Scientist: The design is a nanobody against a DUF2325 domain-containing protein from Bacillota.

The target sequence is: MSVVIVGGHDRMVARYKKICKSYKCKVKVFTQMRADFNKQIGSPDVLVLFTSTVSHKMVRCALDEVDSDRTDIVRCHTSSGTALTEILEECCCKCSKCGGKCDGESA

The starting nanobody is: EVQLVESGGGLVQPGGSLTLSCAASGFTQSPSAMAWYRQAPGKKRELVAGVDSGGGTTYMDSVKGRFTISRDNAKNSVYLQMNSLRAEDTAVYYCAADVQRPHGFERTYWGQGTLVTVSS

Predicted structure:
């Protein structure tokens, strides 16, 4: 599975990548707006927006670029490692090679 | 289980009107935003109109003045009044809602879609 994270703190980027790796998810993290941001988002399986640390312009750009037919869109006011973990448990398969589906157990 | 159920689609002549309805259920807090999107064959799904919990609305330029979105928080429903319909409005219309999840994040949920065909 592929994940794009928009927002969060620069100091957390390595932590976000480590967490996503533990769920066998490929991740791109964008904590700041940059040129060609819209081209770098691609078509992730999950788009995570950490809304407390990101501008409305950046959120709008990310939303306009992803294909909502294919991308799960998740918004979270906090940007902690715990917050990301909870999102991945709901949205990503913990065993990505077990048929590509996760059961809808506890949320 | 979050469920969004659209209704009100159909066949209508150019210049006609339709009202789309979407009933949302399966959540403990009202969605922070609800919206209508549409998707014509071979095209990306595009935002048509949105409404937040405070009643703030947004519209795509091509529907401004013709479409009106409204929301009934007591019924957890959103409506799209479509007037002066044109052939280019033909699409599958999807209801969307930003729903609070138990762990403090919001997830966007979608209905199955209702077909609107504008044809003479």
């Amino acid at each position: 599975m592929s994940v794009v994270i928009v927002g969060g703190h620069d100091r957390m980027v390595a932590r976000y990548k480590k967490i996503c790796k533990s769920y066998k998810c490929k991740v791109k993290v964008f904590t700041q707006m940059r040129a060609d941001f819209n081209k770098q988002i691609g078509s992730p399986d999950v788009l995570v927006l950490f809304t407390s640390t990101v501008s409305h312009k950046m959120v709008r750009c990310a939303l306009d670029e992803v294909d909502s037919d294919r991308t799960d869109i998740v918004r979270c006011h906090t940007s902690s490692g715990t917050a990301l973990t909870e999102i991945l448990e709901e949205c990503c398969c913990k065993c990505s090679k077990c048929g590509g589906k996760c059961d809808g157990e506890s949320a | 289980e979050v469920q969004l159920v659209e209704s009100g689609g159909g066949l209508v002549q150019p210049g006609g009107s339709l009202t789309l309805s979407c009933a949302a259920s399966g959540f403990t807090q009202s969605p922070s935003a609800m919206a209508w999107y549409r998707q014509a064959p071979g095209k990306k799904r595009e935002l048509v109109a949105g409404v937040d919990s405070g009643g703030g609305t947004t519209y795509m330029d091509s529907v401004k003045g013709r479409f009106t979105i409204s929301r009934d928080n007591a019924k957890n429903s959103v409506y799209l009044q479509m007037n002066s319909l044109r052939a280019e409005d033909t699409a599958v219309y999807y209801c969307a809602a930003d729903v609070q999840r138990p762990h403090g994040f919001e997830r966007t949920y979608w209905g199955q879609g209702t077909l609107v065909t504008v044809s003479s």

How does it sit on the target?

Colleague: All structures and outcomes here are computed, with no experimental confirmation. Numbering is sequential along each chain, without an antibody scheme.

The binder's CDR3 loop runs beside a target strand, with Glu106 and Thr108 making backbone hydrogen bonds to target Arg75 and Ile73. Binder Phe105 lies between that strand and a helix, flanked by charged contacts. Framework residues Lys44, Arg45 and Trp110 meet target Glu65, Asp69 and Ser68, respectively.

Scientist: Call the best design so far the template. What does mutating glutamate 106 to tryptophan in CDR3 do?

Colleague: Predicted binding is essentially unchanged, so the template stays. Tryptophan keeps the backbone bond to target Arg75 and also rests against that residue, with no evident benefit.

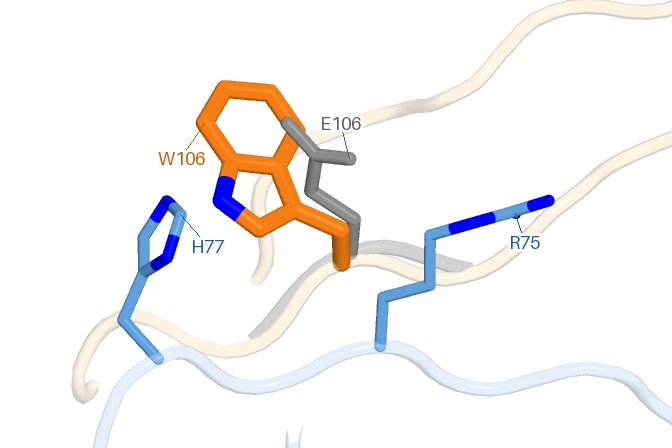
Glutamate 106 to tryptophan, with the old side chain gray, the new one orange, and target Arg75 and His77 blue. Each close-up shows one of several predicted models, with close polar atoms joined by dashes; the discussion ignores those that don't recur across predictions.

Scientist: And aspartate 98 to lysine, also in CDR3?

Colleague: It ranks lower. Aspartate forms a salt bridge with target Arg75. The variant cannot be placed reliably, but repulsion between two positive side chains is a plausible cause.

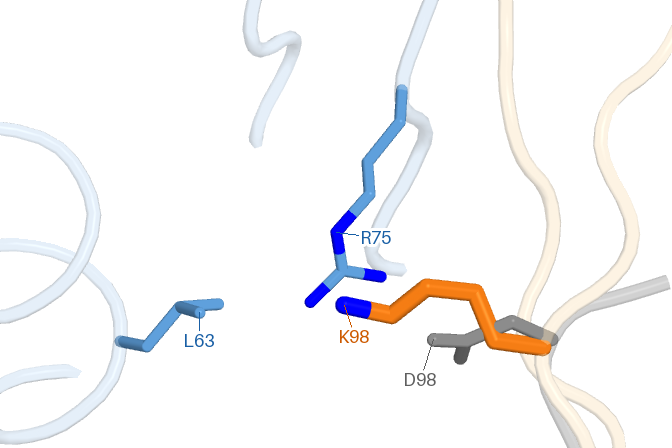
Aspartate 98 to lysine, overlaid on the template's pose, near target Leu63 and Arg75.

Scientist: Further along the loop, what about arginine 101 to aspartate?

Colleague: Predicted binding is greatly reduced. Arginine lies against Glu90 on the target helix and pairs with its charge. The new pose is uncertain, though an acid would probably repel that glutamate.

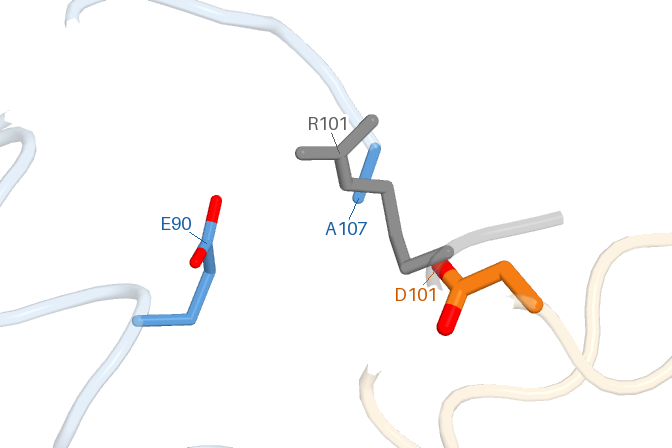
Arginine 101 to aspartate, beside target Glu90.

Scientist: The next round combines two CDR3 mutations, histidine 103 to tyrosine and arginine 107 to glutamine.

Colleague: The pair scores far below the template. Histidine hydrogen-bonds to target Glu86, while arginine forms salt bridges with target Asp72 and Glu90 and touches Cys91. Neutral glutamine cannot replace those bridges, but with two mutations and no dependable pose, the blame cannot be divided.

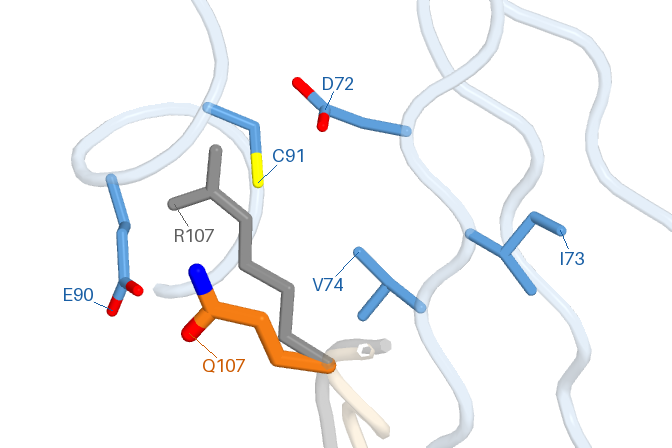
Arginine 107 to glutamine, overlaid on the template's pose, near target Asp72, Glu90 and Cys91.

Scientist: How about proline 31 to isoleucine in CDR1, with glutamate 106 to isoleucine?

Colleague: Predicted binding is improved, and both mutations enter the template. Position 31 has no persistent target contact before or after, and position 106 keeps its backbone bond to target Arg75. Isoleucine's preference for strands might help, but the contacts don't explain the gain, and neither mutation is isolated.

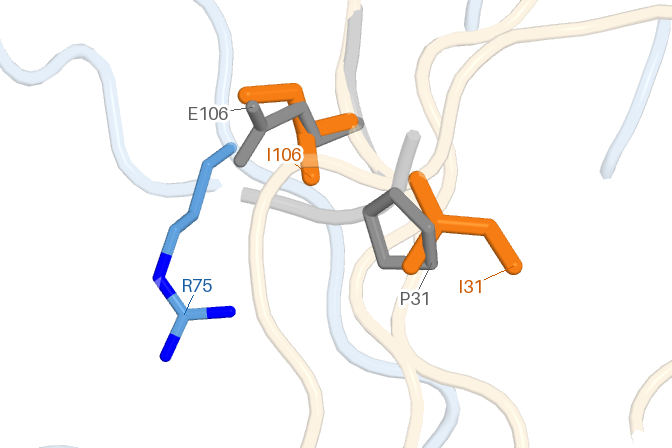
Proline 31 to isoleucine and glutamate 106 to isoleucine, with target Arg75.

Scientist: What follows from alanine 33 to proline, again in CDR1?

Colleague: It outperforms the template in silico and is carried forward. Neither residue makes steady contact with the target, so any explanation is indirect. Proline may restrict the loop's shape.

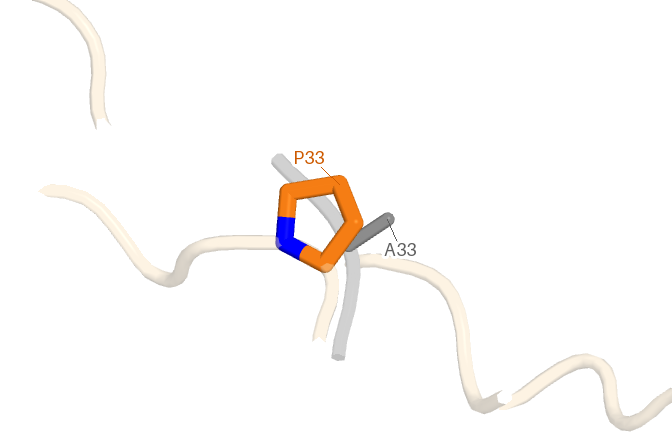
Alanine 33 to proline, with no target residue near enough to draw.

Scientist: Back in CDR3, what about phenylalanine 105 to leucine?

Colleague: The predicted effect is strongly negative. The ring nestles among target Val74 and Cys76 on the strand and Glu86, Ile87 and Glu90 on the helix. Leucine's placement is unresolved. Although hydrophobic, it may lack the size and flat shape to fill this site.

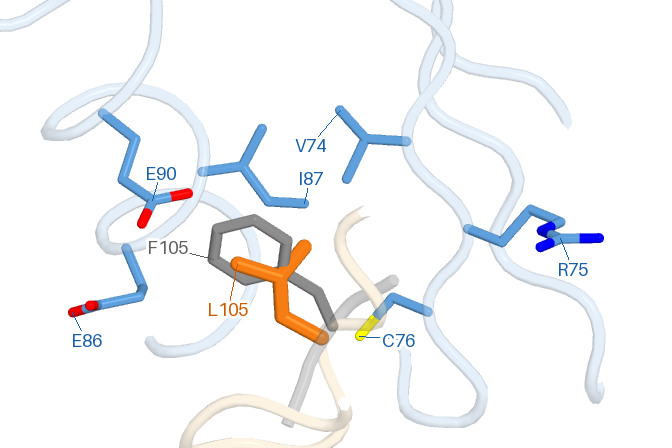
Phenylalanine 105 to leucine, among target Val74, Cys76, Glu86, Ile87 and Glu90.

Scientist: And arginine 101 to glycine together with histidine 103 to alanine?

Colleague: That ranks far lower, without a trustworthy pose. It removes the side chains that meet target Glu90 and Glu86. Losing the arginine's salt bridge is a likely contributor, though this round cannot separate the two.

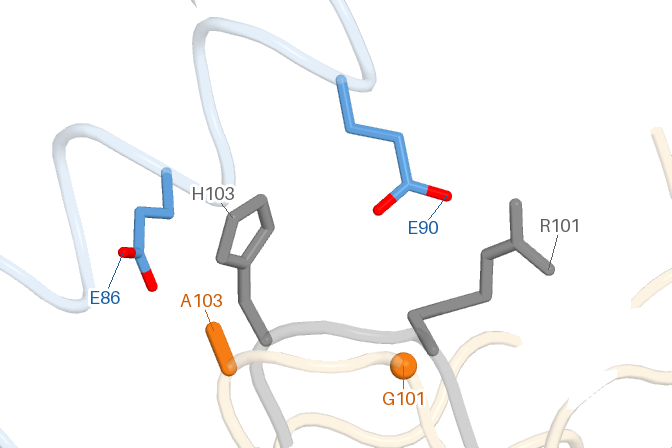
Arginine 101 to glycine and histidine 103 to alanine, with target Glu86 and Glu90.

Scientist: What does histidine 103 to glycine do alone?

Colleague: It scores above the template and replaces it. Histidine leans on target Glu86, whereas glycine only grazes it, so that contact appears dispensable. Glycine may let the loop turn more easily. This also points suspicion toward position 101 in the previous round.

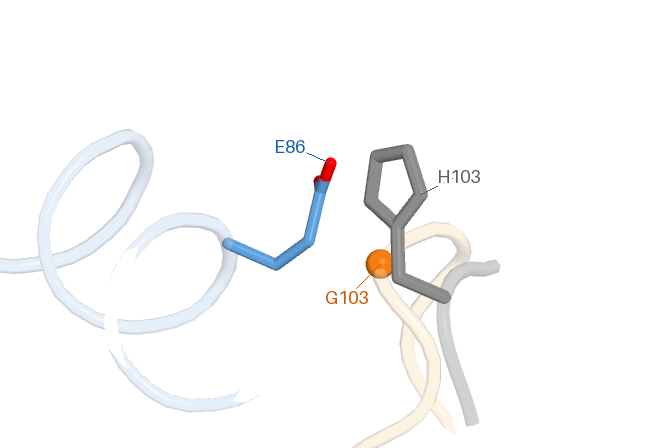
Histidine 103 to glycine, beside target Glu86.

Scientist: How does arginine 107 to histidine fare?

Colleague: Predicted binding is sharply reduced. Histidine touches target Val74, but gives up the salt bridges to Asp72 and Glu90 and the contact with Cys91. It is probably too short and too weakly charged to link the acids on strand and helix.

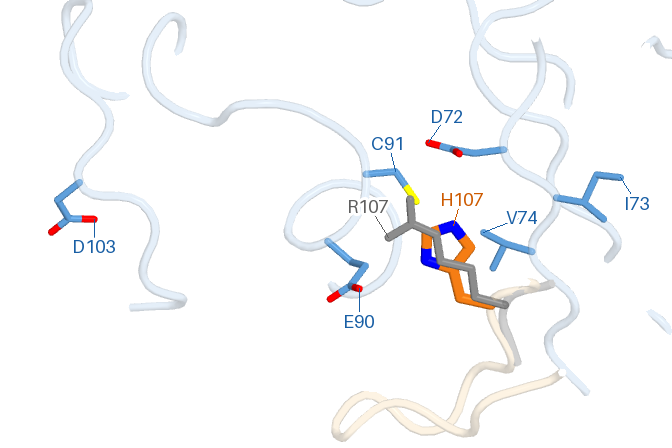
Arginine 107 to histidine, with target Asp72, Val74, Glu90 and Cys91.

Scientist: And aspartate 98 to asparagine?

Colleague: It ranks about level, and the template keeps aspartate. The salt bridge to target Arg75 dwindles to a faint contact. Taken with the lysine result, this suggests that losing the negative charge is tolerable, while reversing it is costly.

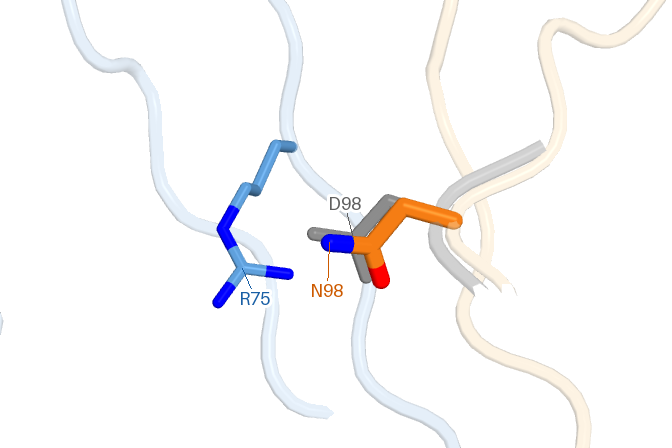
Aspartate 98 to asparagine, beside target Arg75.

Scientist: What happens with phenylalanine 105 to tryptophan?

Colleague: It underperforms badly in silico. The larger ring keeps most of the same target neighbours, exchanging Glu86 for Cys91. Meanwhile, binder Arg45 loses contact with target Ser68, and its salt bridge to Asp69 becomes simple packing. The extra bulk may shift how the whole nanobody sits.

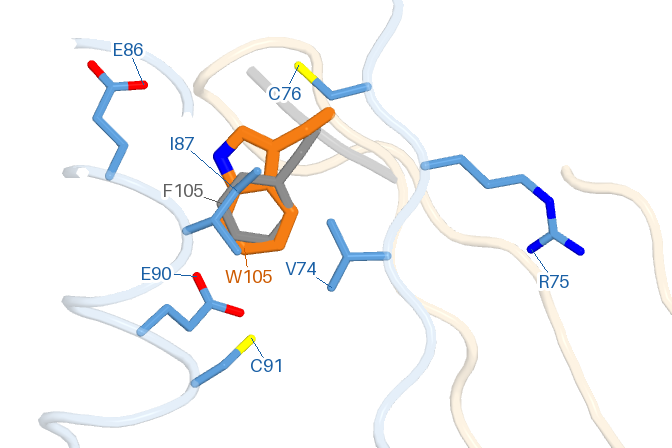
Phenylalanine 105 to tryptophan, among target Val74, Cys76, Ile87, Glu90 and Cys91.

Scientist: Take phenylalanine 105 to arginine plus arginine 107 to lysine.

Colleague: The combination scores far below the template, and its geometry is uncertain. It would put a charge against target Val74 and Ile87, while lysine may not span target Asp72 and Glu90 as arginine does. Either mutation could be responsible.

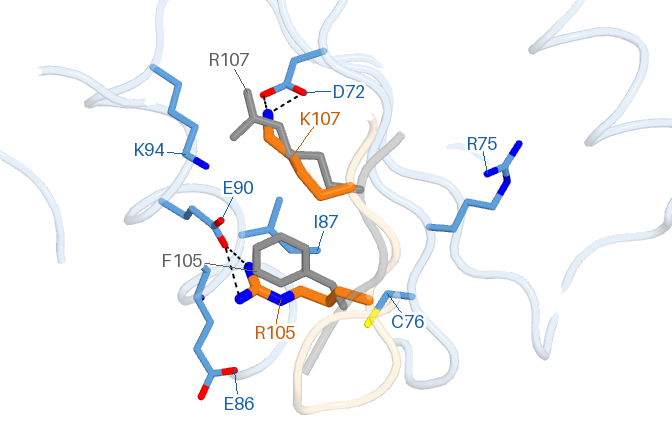
Phenylalanine 105 to arginine and arginine 107 to lysine, with target Asp72, Cys76, Ile87 and Glu90.

Scientist: What about threonine 108 to glutamate, near the end of CDR3?

Colleague: The predicted effect is large and negative. The backbone bond to target Ile73 survives, packing there is added, and a salt bridge replaces the hydrogen bond to target Arg75. Binder Arg45 does lose touch with target Ser68, but the contacts don't readily explain so large a drop.

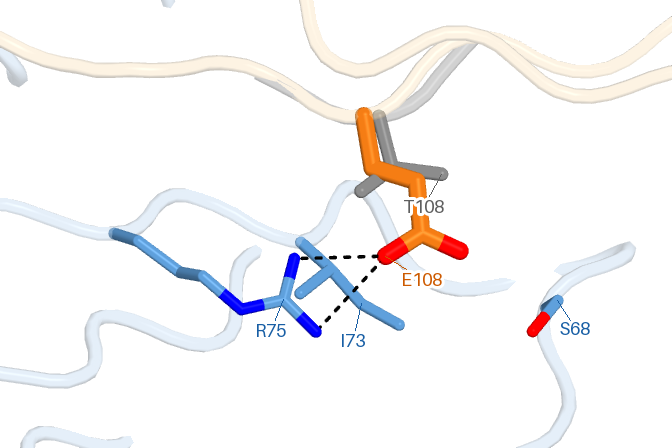
Threonine 108 to glutamate, with target Ser68, Ile73 and Arg75.

Scientist: And arginine 101 to histidine with isoleucine 106 to tyrosine?

Colleague: They rank much lower. Histidine still touches target Glu90 but forms no salt bridge, tyrosine retains the backbone bond to target Arg75, and binder Arg45 leaves target Serine 68. The missing charge fits the other position 101 results, though tyrosine may contribute.

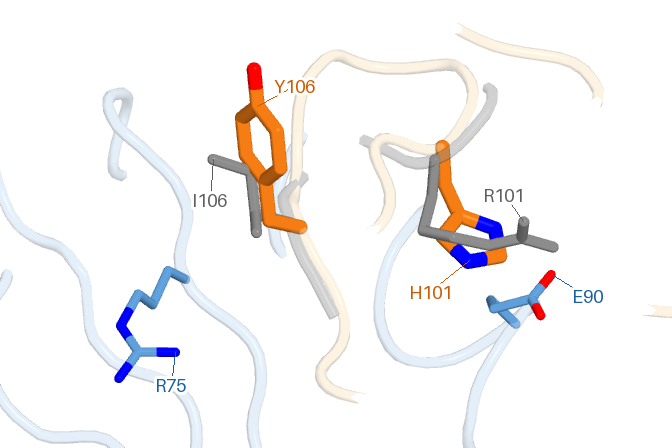
Arginine 101 to histidine and isoleucine 106 to tyrosine, with target Arg75 and Glu90.

Scientist: How about glycine 104 to valine with phenylalanine 105 to asparagine, both in CDR3?

Colleague: Predicted binding is much reduced, and no reliable pose emerges. Glycine only brushes target Cys76, and valine could strain the loop there. Small, polar asparagine is unlikely to replace the ring's packing between strand and helix, but the two effects are entangled.

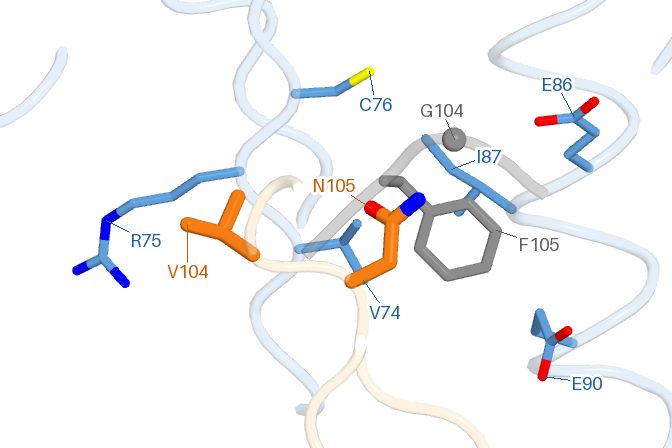
Glycine 104 to valine and phenylalanine 105 to asparagine, with target Val74, Cys76 and Ile87.

Scientist: Which design ranks highest overall?

Colleague: The one carrying proline 31 to isoleucine, alanine 33 to proline, histidine 103 to glycine and glutamate 106 to isoleucine. It ranks far above the start, and its interface is predicted with moderate confidence.

Its sequence is: EVQLVESGGGLVQPGGSLTLSCAASGFTQSISPMAWYRQAPGKKRELVAGVDSGGGTTYMDSVKGRFTISRDNAKNSVYLQMNSLRAEDTAVYYCAADVQRPGGFIRTYWGQGTLVTVSS

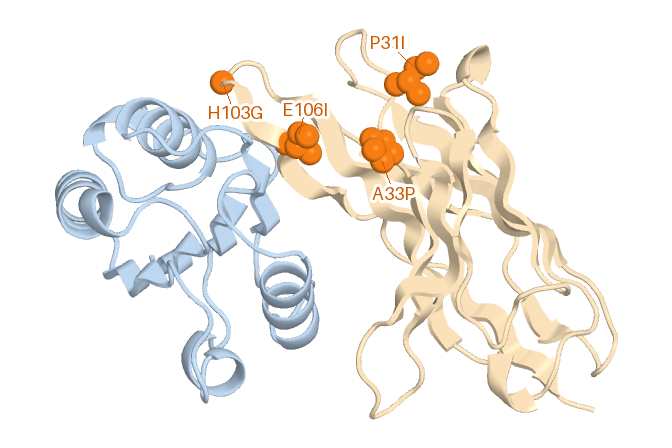
The final complex, with the target pale blue, the binder pale orange and the mutated side chains as orange spheres.

Scientist: So what does this target want from a binder?

Colleague: The predictions favor a CDR3 that pairs with the target strand through the backbone at positions 106 and 108 and sets Phe105 between strand and helix. They also favor arginines at 101 and 107, both reaching target Glu90 and the latter also Asp72. Threonine is preferred to glutamate at 108, glycine suits 103 and proline suits 33, while the isoleucines at 31 and 106 are supported only as a pair.

They argue against resizing Phe105, removing either arginine's charge, or placing a positive charge at 98, opposite target Arg75.